# Mutating a minibinder against FtsE

The target is the bacterial cell division ATP-binding protein FtsE.

Target sequence: MLKFENVSFGYPNKNIFSKVNLFVNYGEFLFLVGESGIGKTTLLKLIYSDLKPTEGDITFEDFDSKKMENRDIPYLRRKIGIVFQDFKLLNDRNIFENIALPLYISGVKEDKIKKRVFDISSKIGIFDKLNNYPYDLSGGEQQRVSIARAMINEPKLLLADEPTGNLDPFISLEIVKLINEINTLGTAVIFATHNFDIVKKMRDKRILQIKENKLFEVKLKI

Starting binder sequence: EEEEFSEEELMEFFFAFMQDAMEEYLDYFFSGDEPNSLILKFLGLSPSDFSSFSEFFDFLLKLVKKFKKNPDKKFLKKFLKFIKKQ

Predicted starting complex, target first:
């Protein structure tokens, strides 16, 4: 599914990654851990093709970073959902409209938009809020909405960048459980976090640590 | 190669870039990261030409409706050629 082969990336004044390797198979769940600013978001941007590697090769599905052209980028990104620490919800639109945003531009018929939004909102546990607005929702409910929006196109890979960073510990566990449910249904997940308490509660998951411009596979004792 | 594309294929290609631009502009609106939107570049527009995400989104919706009602194959071919040059 996803492979980094000797990938390097850096800014003119700072190297972030030096010849890192990564393999993520279909349906895997992976924690990406490290201190704030160490390069978690940079790694996700390399996967999403917001950044190009300075060395090495990134392959995702049929896409290859060495061969990709600008015409390929929207099609790569359709296979990837992103959940952010901030919810990025539009306060002048109701929850239905926020979830449906990707579908409105694609020209999908209204009947099909309704069916897809109803389906995902039921699975995410937000169906009863579709006529509400973001300011009516708790932080946990708003994050459920952003997850629903990220999933509406049925991506192969979900990138979650500190998805619980603005949430209290109890609500954070609910969001982690929800993302884990998405993963058990077949979507691969990369969950970037600095919150090791969450990682400790899911000891069976792969853990990659960013340290000293490298990636390390880490194992926790059960 | 340079193949004969149907109006539907050209429209789907154009819509893919509009969808991608919507997602880039959403991120720009909340985080301020400058989008690299090829659709805006082709149209001669910038993110600052829109005062809100809703204004930008409504603009994109108008384009979708326009092209579904009356596909402009010549325009869509120009867009394809533009993207190939980037």
């Amino acid at each position: 599914m996803l492979k980094f082969e000797n990938v390097s990336f850096g800014y003119p004044n700072k190297n972030i990654f030096s010849k890192v390797n990564l393999f993520v198979n279909y349906g895997e769940f992976l924690f990406l851990v490290g201190e704030s600013g160490i390069g978690k978001t940079t790694l996700l941007k390399l996967i999403y093709s917001d950044l190009k590697p300075t060395e090495g090769d990134i392959t995702f599905e049929d896409f290859d970073s060495k061969k990709m052209e600008n015409r390929d980028i929207p099609y790569l990104r359709r296979k990837i959902g992103i959940v952010f620490q901030d919810f990025k919800l539009l306060n002048d639109r109701n929850i239905f409209e926020n979830i449906a945003l990707p579908l409105y531009i694609s020209g999908v018929k209204e009947d099909k938009i309704k069916k897809r939004v109803f389906d995902i909102s039921s699975k995410i546990g937000i169906f009863d809020k579709l006529n509400n607005y973001p300011y009516d929702l708790s932080g946990g409910e708003q994050q459920r909405v952003s997850i629903a929006r990220a999933m509406i196109n049925e991506p192969k890979l979900l990138l979650a960048d500190e998805p619980t960073g603005n949430l209290d510990p109890f609500i954070s566990l609910e969001i982690v459980k929800l993302i884990n449910e998405i993963n058990t249904l077949g979507t691969a997940v990369i969950f970037a976090t600095h919150n090791f308490d969450i990682v400790k509660k899911m000891r069976d998951k792969r853990i990659l640590q960013i340290k000293e411009n490298k990636l390390f596979e880490v194992k926790l004792k059960i | 190669e340079e193949e004969e594309f149907s109006e539907e294929e050209l429209m789907e290609f154009f819509f893919a870039f509009m969808q991608d631009a919507m997602e880039e502009y959403l991120d720009y609106f909340f985080s301020g990261d400058e989008p690299n939107s090829l659709i805006l570049k082709f149209l001669g527009l910038s993110p600052s030409d829109f005062s809100s995400f809703s204004e930008f989104f409504d603009f994109l919706l108008k384009l979708v409706k326009k092209f579904k009602k009356n596909p402009d194959k010549k325009f869509l071919k120009k867009f394809l050629k533009f993207i190939k040059k980037q």

All structures and outcomes here come from computational prediction and interface scoring, and none has been checked by experiment.

## Helix 1 and its neighbours

Trial 1 makes Glu12→Asp in binder helix 1 and is level with the starting design by the score. The shorter acid keeps the salt bridge to target Arg78 but loses the hydrogen bond to target Tyr75, and binder Leu26 comes off target Leu90. Those lost contacts appear dispensable here. The starting design remains the current lead.

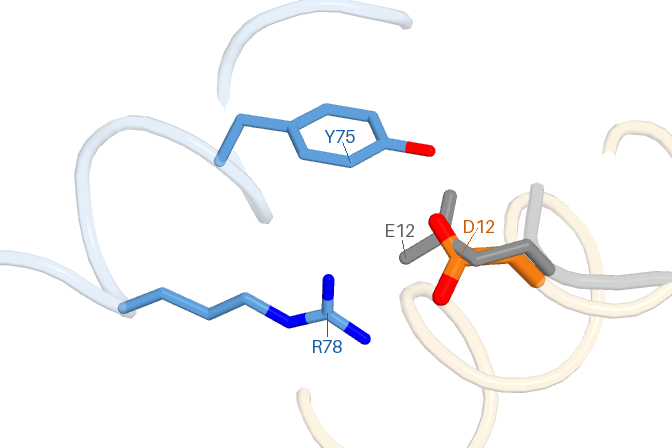
Glu12→Asp beside target Tyr75 and Arg78, with the old side chain in gray, the new one in orange and target residues in blue. Only one of the repeated predictions is pictured each time, with dashes for its possible hydrogen bonds; only those that persist from model to model count as bonds in the text.

Trial 2 pairs Phe17→Tyr with Gln19→Glu, and predicted binding is essentially unchanged. Tyr17 keeps the ring against target Arg71 and Pro74 while adding hydrogen bonds to the backbone of Asn70 and Arg71. Glu19 turns a hydrogen bond with target Arg78 into a salt bridge, and trades contact with Ile105 for Pro102 and Asn153. Binder Leu26 again leaves target Leu90. The extra polar contacts bring no net gain, and neither mutation is kept.

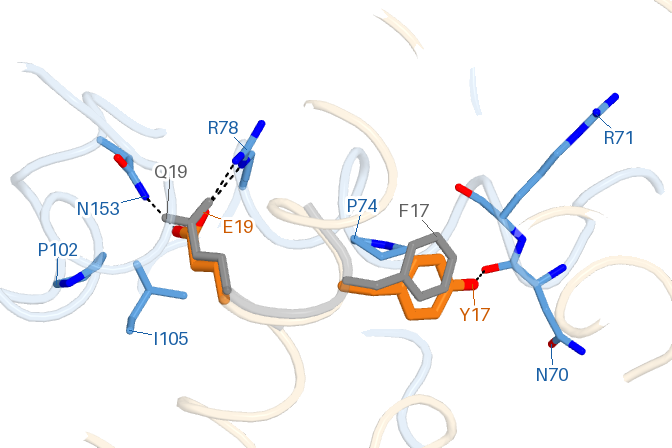
Phe17→Tyr and Gln19→Glu with target Asn70, Arg71, Pro74, Arg78 and Asn153.

Trial 3 combines Met18→Arg, Glu23→Leu and Glu24→Phe, and is expected to reduce affinity sharply. In the current lead, Glu23 hydrogen-bonds to target Tyr48, Glu24 pairs with target Arg77, and Met18 only grazes target Ile105. The mutant cannot be placed reliably on FtsE, so its contacts are unknown. Putting hydrophobic groups opposite polar partners is a plausible cause, though Arg18 may contribute.

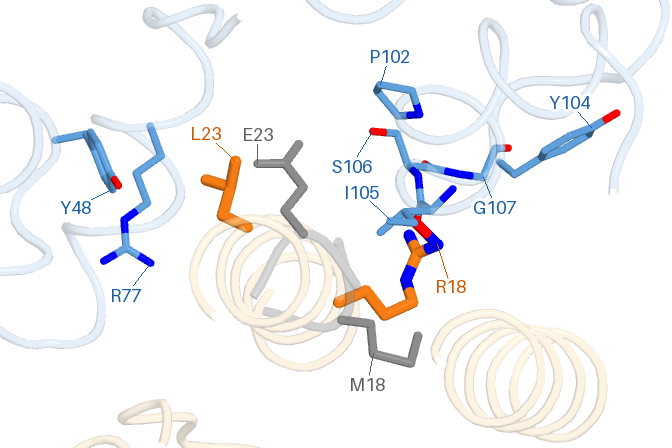
Glu23→Leu and Met18→Arg with target Tyr48, Arg77 and Ile105.

In trial 4, Phe30→Ser and Val64→Arg leave expected affinity about where it was. Ser30 still touches target Lys88 but cannot reach Leu89 and Leu90 as the ring did. On helix 3, Arg64 stays against target Ile105 and adds a hydrogen bond to its backbone. Binder Met18 also settles onto that isoleucine, while binder Lys68 loses its bond to the backbone of target Gly107. Gains and losses may cancel, and the current lead stands.

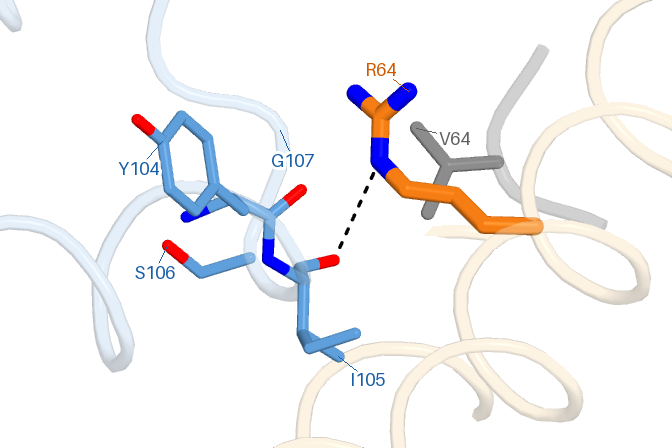
Val64→Arg beside target Tyr104, Ile105, Ser106 and Gly107.

Trial 5, with Asp27→Pro, Leu38→His and Ser54→Asp, is far inferior by the score. Pro27 gives up the salt bridge to target Lys88 and, lacking a backbone NH, may distort helix 1. His38 in helix 2 only brushes target Asn70, where leucine packed. Asp54 gains a salt bridge to target Arg93, but sits against the negative charge of Asp92, the serine's former hydrogen-bond partner. Any of these could contribute to the drop.

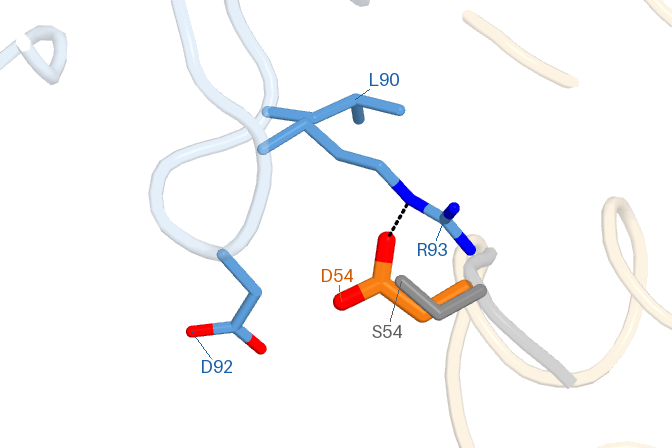
Ser54→Asp with target Leu90, Asp92 and Arg93.

Trial 6 shortens three side chains through Glu23→Asp, Ile83→Val and Gln86→Asn, with no real change in predicted binding. Asp23 no longer reaches target Tyr48, and binder Gln19 and Leu26 lose contacts too. At the binder's C-terminus, Val83 still rests on target Arg71 and Asn86 keeps its backbone hydrogen bond to target Asn70. Nothing is carried forward, but the result suggests that losing the Tyr48 bond alone does not explain trial 3.

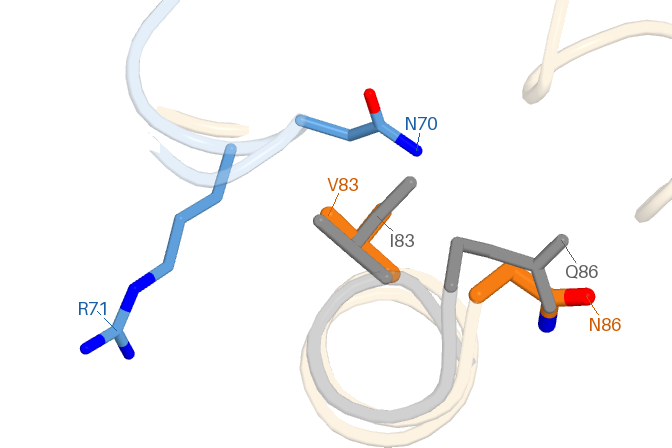
Ile83→Val and Gln86→Asn next to target Asn70 and Arg71.

## Helix 3 and the patch around target Ile105

Trial 7 introduces Ala16→Glu, Phe57→Asp and Leu61→Trp, and is predicted to diminish binding greatly. In the current lead, Phe57 lies across target Arg93, Leu101, Tyr104 and Ile105, with binder Leu61 sharing the last two. Ala16, on helix 1, meets target Tyr75. No trustworthy complex emerges for the mutant. A carboxylate on this largely hydrophobic patch would be costly to strip of water, but the larger side chains at 16 and 61 might also fit poorly.

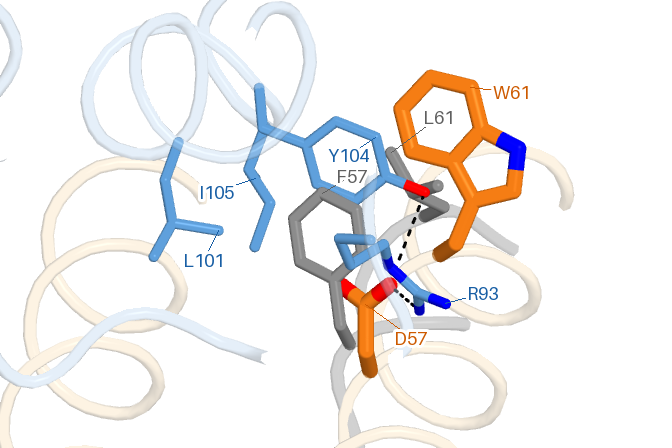
Phe57→Asp and Leu61→Trp with target Arg93, Leu101, Tyr104 and Ile105.

Trial 8 makes only Leu61→Val, which ties with the current lead by the score and is not kept. Valine hardly reaches target Tyr104 and Ile105, where leucine made proper contact. Close packing from position 61 therefore seems optional.

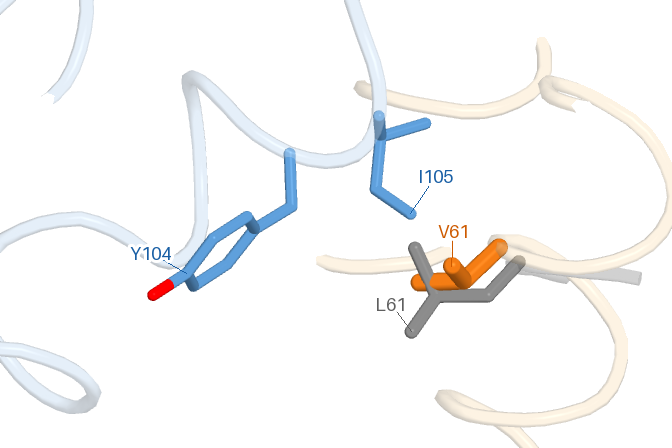
Leu61→Val opposite target Tyr104 and Ile105.

## The N-terminus and the contacts with target arginines

In trial 9, Phe5→Met is superior by the score and becomes the current lead. Neither side chain holds a stable contact with FtsE from this N-terminal loop, so the contacts do not explain the gain.

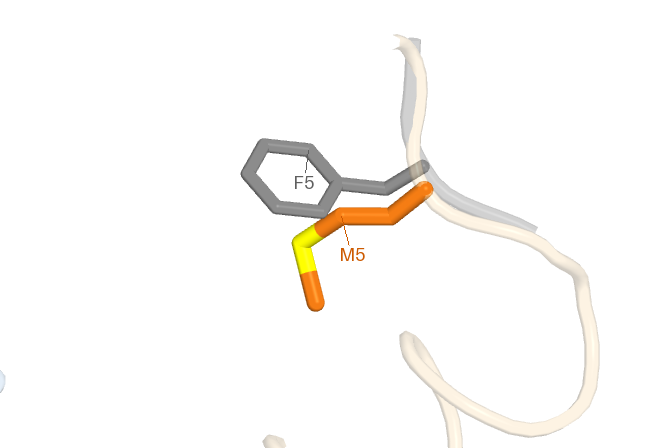
Phe5→Met, with no target residue near enough to be drawn.

Trial 10 brings Glu12→Asp and Gln19→Glu together and is expected to enhance affinity. In the current lead, Glu12 only skims target Tyr75 and Arg78, whereas Asp12 forms a salt bridge with Arg78. Glu19 replaces the glutamine's hydrogen bond to that arginine with a salt bridge and also bonds to target Asn153. Better charge pairing is a reasonable explanation. However, each mutation appeared earlier without benefit, so the gain may depend on the combination or on the Met5 background. Both are kept.

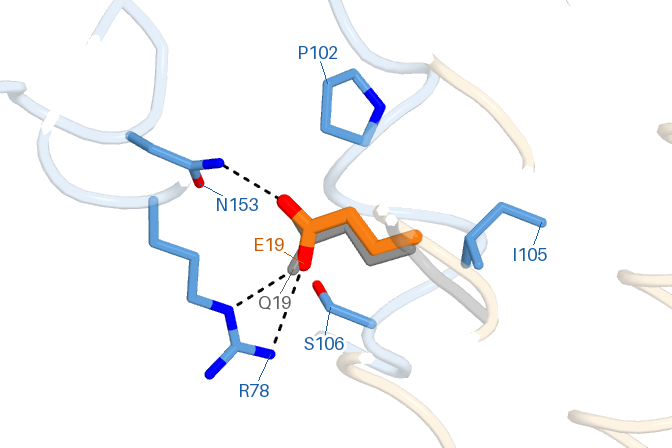
Gln19→Glu among target Arg78, Pro102, Ile105 and Asn153.

Ser54→Leu and Lys84→Tyr, in trial 11, are predicted to diminish binding. Leu54 touches target Asp92 and Arg93 but has no hydroxyl to bond with the aspartate, and binder Phe57 slips off Arg93. On helix 4, Tyr84 rests against target Arg71 and removes a close approach of positive charges. That looks helpful, which points to position 54 as the likelier problem, although neither mutation is tested alone.

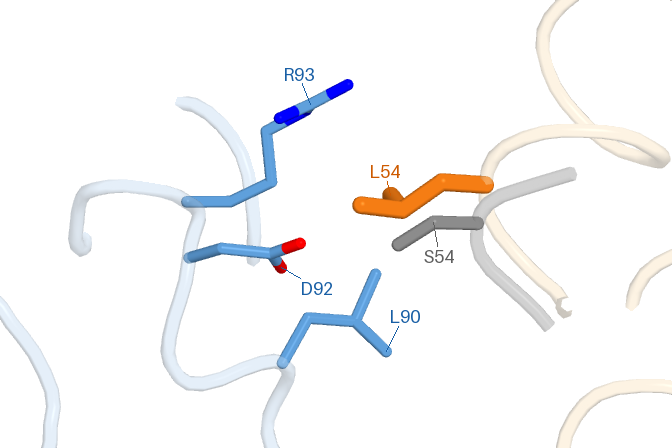
Ser54→Leu beside target Leu90, Asp92 and Arg93.

Trial 12 applies Phe13→Lys, Phe17→Tyr and Asp20→Asn, and a large reduction in affinity is expected. Lys13 retains contact with target Tyr75 but loses the ring's packing on Arg71, and brings positive charge to an already basic surface. Asn20 offers target Arg77 a hydrogen bond in place of a salt bridge. Binder Glu19 also shifts from target Asn153 toward Ile105 and Ser106. Tyr17 keeps its packing, bonds to the backbone of target Arg71 and was tolerated in trial 2, so suspicion falls mainly on positions 13 and 20.

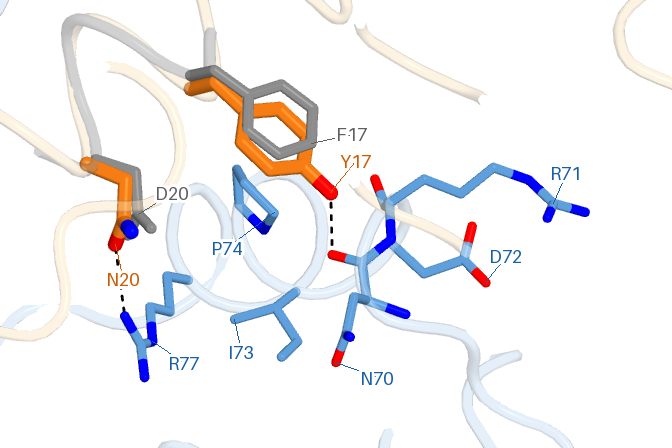
Phe17→Tyr and Asp20→Asn with target Arg71, Pro74 and Arg77.

## Packing near target Leu90 and Ser106

Trial 13 makes Phe53→Ala and Lys73→Val, which together are predicted to boost binding and join the current lead. On helix 3, Ala53 keeps only a marginal contact with target Leu90, while binder Phe57 now reaches that leucine and binder Glu23 packs against target Tyr48. Binder Met22, Phe30 and Leu60 each lose some packing. Position 73, on helix 4, has no lasting target contact in either form. Removing the ring may let the helices reseat, but an indirect effect of Val73 is also possible.

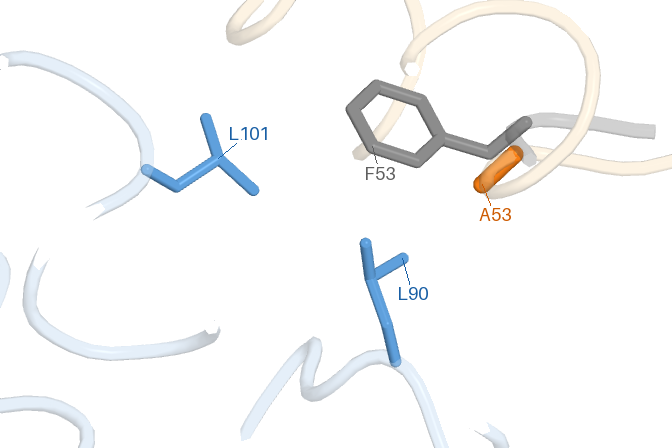
Phe53→Ala near target Leu90 and Leu101.

Trial 14, Phe15→Met with Met18→Phe, is inferior by the score. Phe15 covers target Ser106 and Gly107, whereas methionine reaches only Ser106. Phe18 stays at the fringe of target Ile105, just as Met18 did. Binder Leu60 regains that isoleucine, but binder Ser31 loses a hydrogen bond to target Lys88. The ring seems more useful at position 15, where it has a surface to lie on.

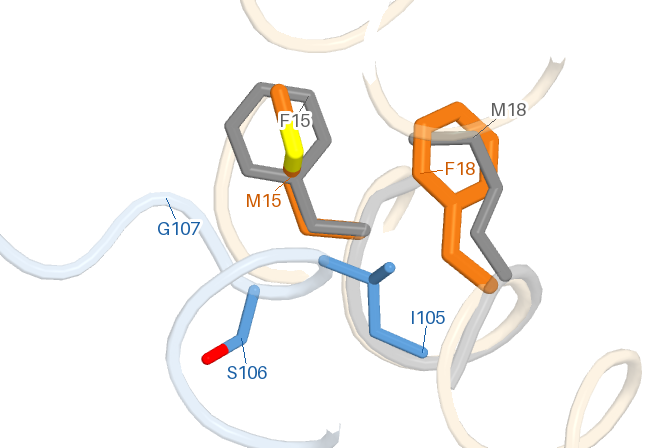
Phe15→Met and Met18→Phe with target Ile105, Ser106 and Gly107.

## Around target Lys88 and Lys45

Trial 15 combines Leu26→Ile, Asp27→Asn and Asp33→Glu, and is expected to enhance affinity. Ile26 packs against target Lys88 and Leu90, which leucine only brushes in the current lead. Asn27 holds the same lysine by a hydrogen bond instead of a salt bridge. In the loop after helix 1, the longer Glu33 forms a salt bridge to target Lys45, which Asp33 by now scarcely reaches. Binder Phe30, Ala53 and Ser54 gain contacts with target Leu89, Leu90 and Arg93, respectively. Improved fit and reach may outweigh the lost charge at 27, and all three mutations are carried forward.

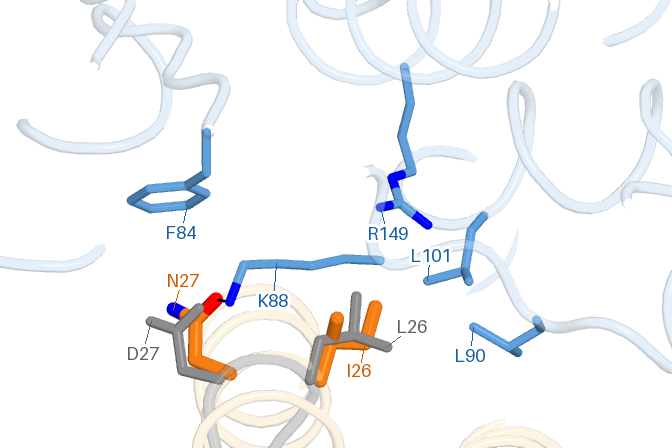
Leu26→Ile and Asp27→Asn with target Phe84, Lys88, Leu90 and Arg149.

With Ser31→Asp and Ile83→Val, trial 16 leaves predicted binding much the same. Asp31 exchanges a hydrogen bond to target Lys88 for a salt bridge but also approaches target Asp86, so attraction and repulsion may offset each other. Val83 keeps contact with target Arg71 and adds Asn70. The current lead is retained.

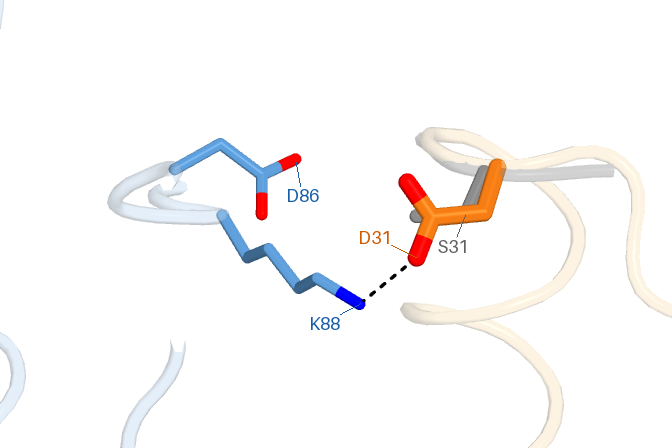
Ser31→Asp beside target Asp86 and Lys88.

Trial 17 tests Ala16→Trp, Ser31→Asp and Glu33→Trp, and is inferior by the score. Trp16 extends from target Tyr75 to Arg78, and Asp31 again meets both target Lys88 and Asp86. Trp33 spreads over target Lys45, Asp50 and Phe84 at the cost of the salt bridge. Some contacts appear elsewhere, but binder Phe13, Asp20 and Ile26 lose packing on target Arg71, Arg77 and Leu90, respectively. The bulky rings may be adding surface while unsettling the existing fit.

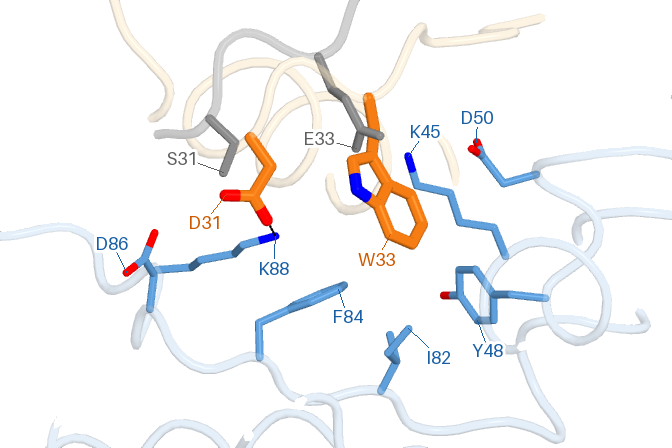
Glu33→Trp and Ser31→Asp with target Lys45, Asp50, Phe84, Asp86 and Lys88.

## The whole interface

The best design comes from trial 15 and is far superior to the start by the score. It carries Phe5→Met, Glu12→Asp, Gln19→Glu, Leu26→Ile, Asp27→Asn, Asp33→Glu, Phe53→Ala and Lys73→Val. Its interface is predicted with confidence, although Asp12 no longer holds a steady salt bridge to target Arg78.

Final binder sequence: EEEEMSEEELMDFFFAFMEDAMEEYINYFFSGEEPNSLILKFLGLSPSDFSSASEFFDFLLKLVKKFKKNPDVKFLKKFLKFIKKQ

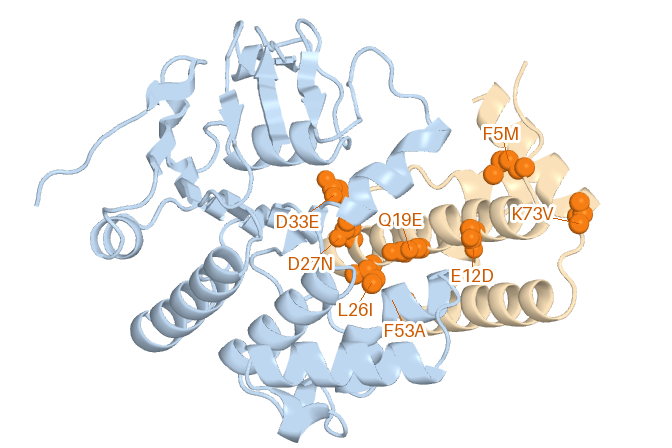
The final complex, with FtsE in pale blue, the binder in pale orange and the side chains that differ from the start as orange spheres.

The predictions favor a binder that meets FtsE's basic residues with acids: Glu19 at target Arg78, Asp20 and Glu24 at target Arg77, and Glu33 at target Lys45. Where the target mixes charges, neutral hydrogen bonders serve well, with Asn27 and Ser31 at target Lys88 and Ser54 at target Asp92 and Arg93.

For packing, they favor rings at binder positions 13 and 17 against target Arg71, Pro74 and Tyr75, at 15 over target Ser106 and Gly107, and at 57 on target Leu101, Tyr104 and Ile105. Binder Ile26 and a small residue at 53 suit target Leu90, while positions 61 and 83 tolerate valine.

The predictions disfavor designs that put charge at 13 or 57, remove the acids at 20 or 24, replace Ser54 with leucine or aspartate, place proline in helix 1, or add tryptophans at the interface. These warnings all come from combined mutations, so the blame on any one position remains an inference.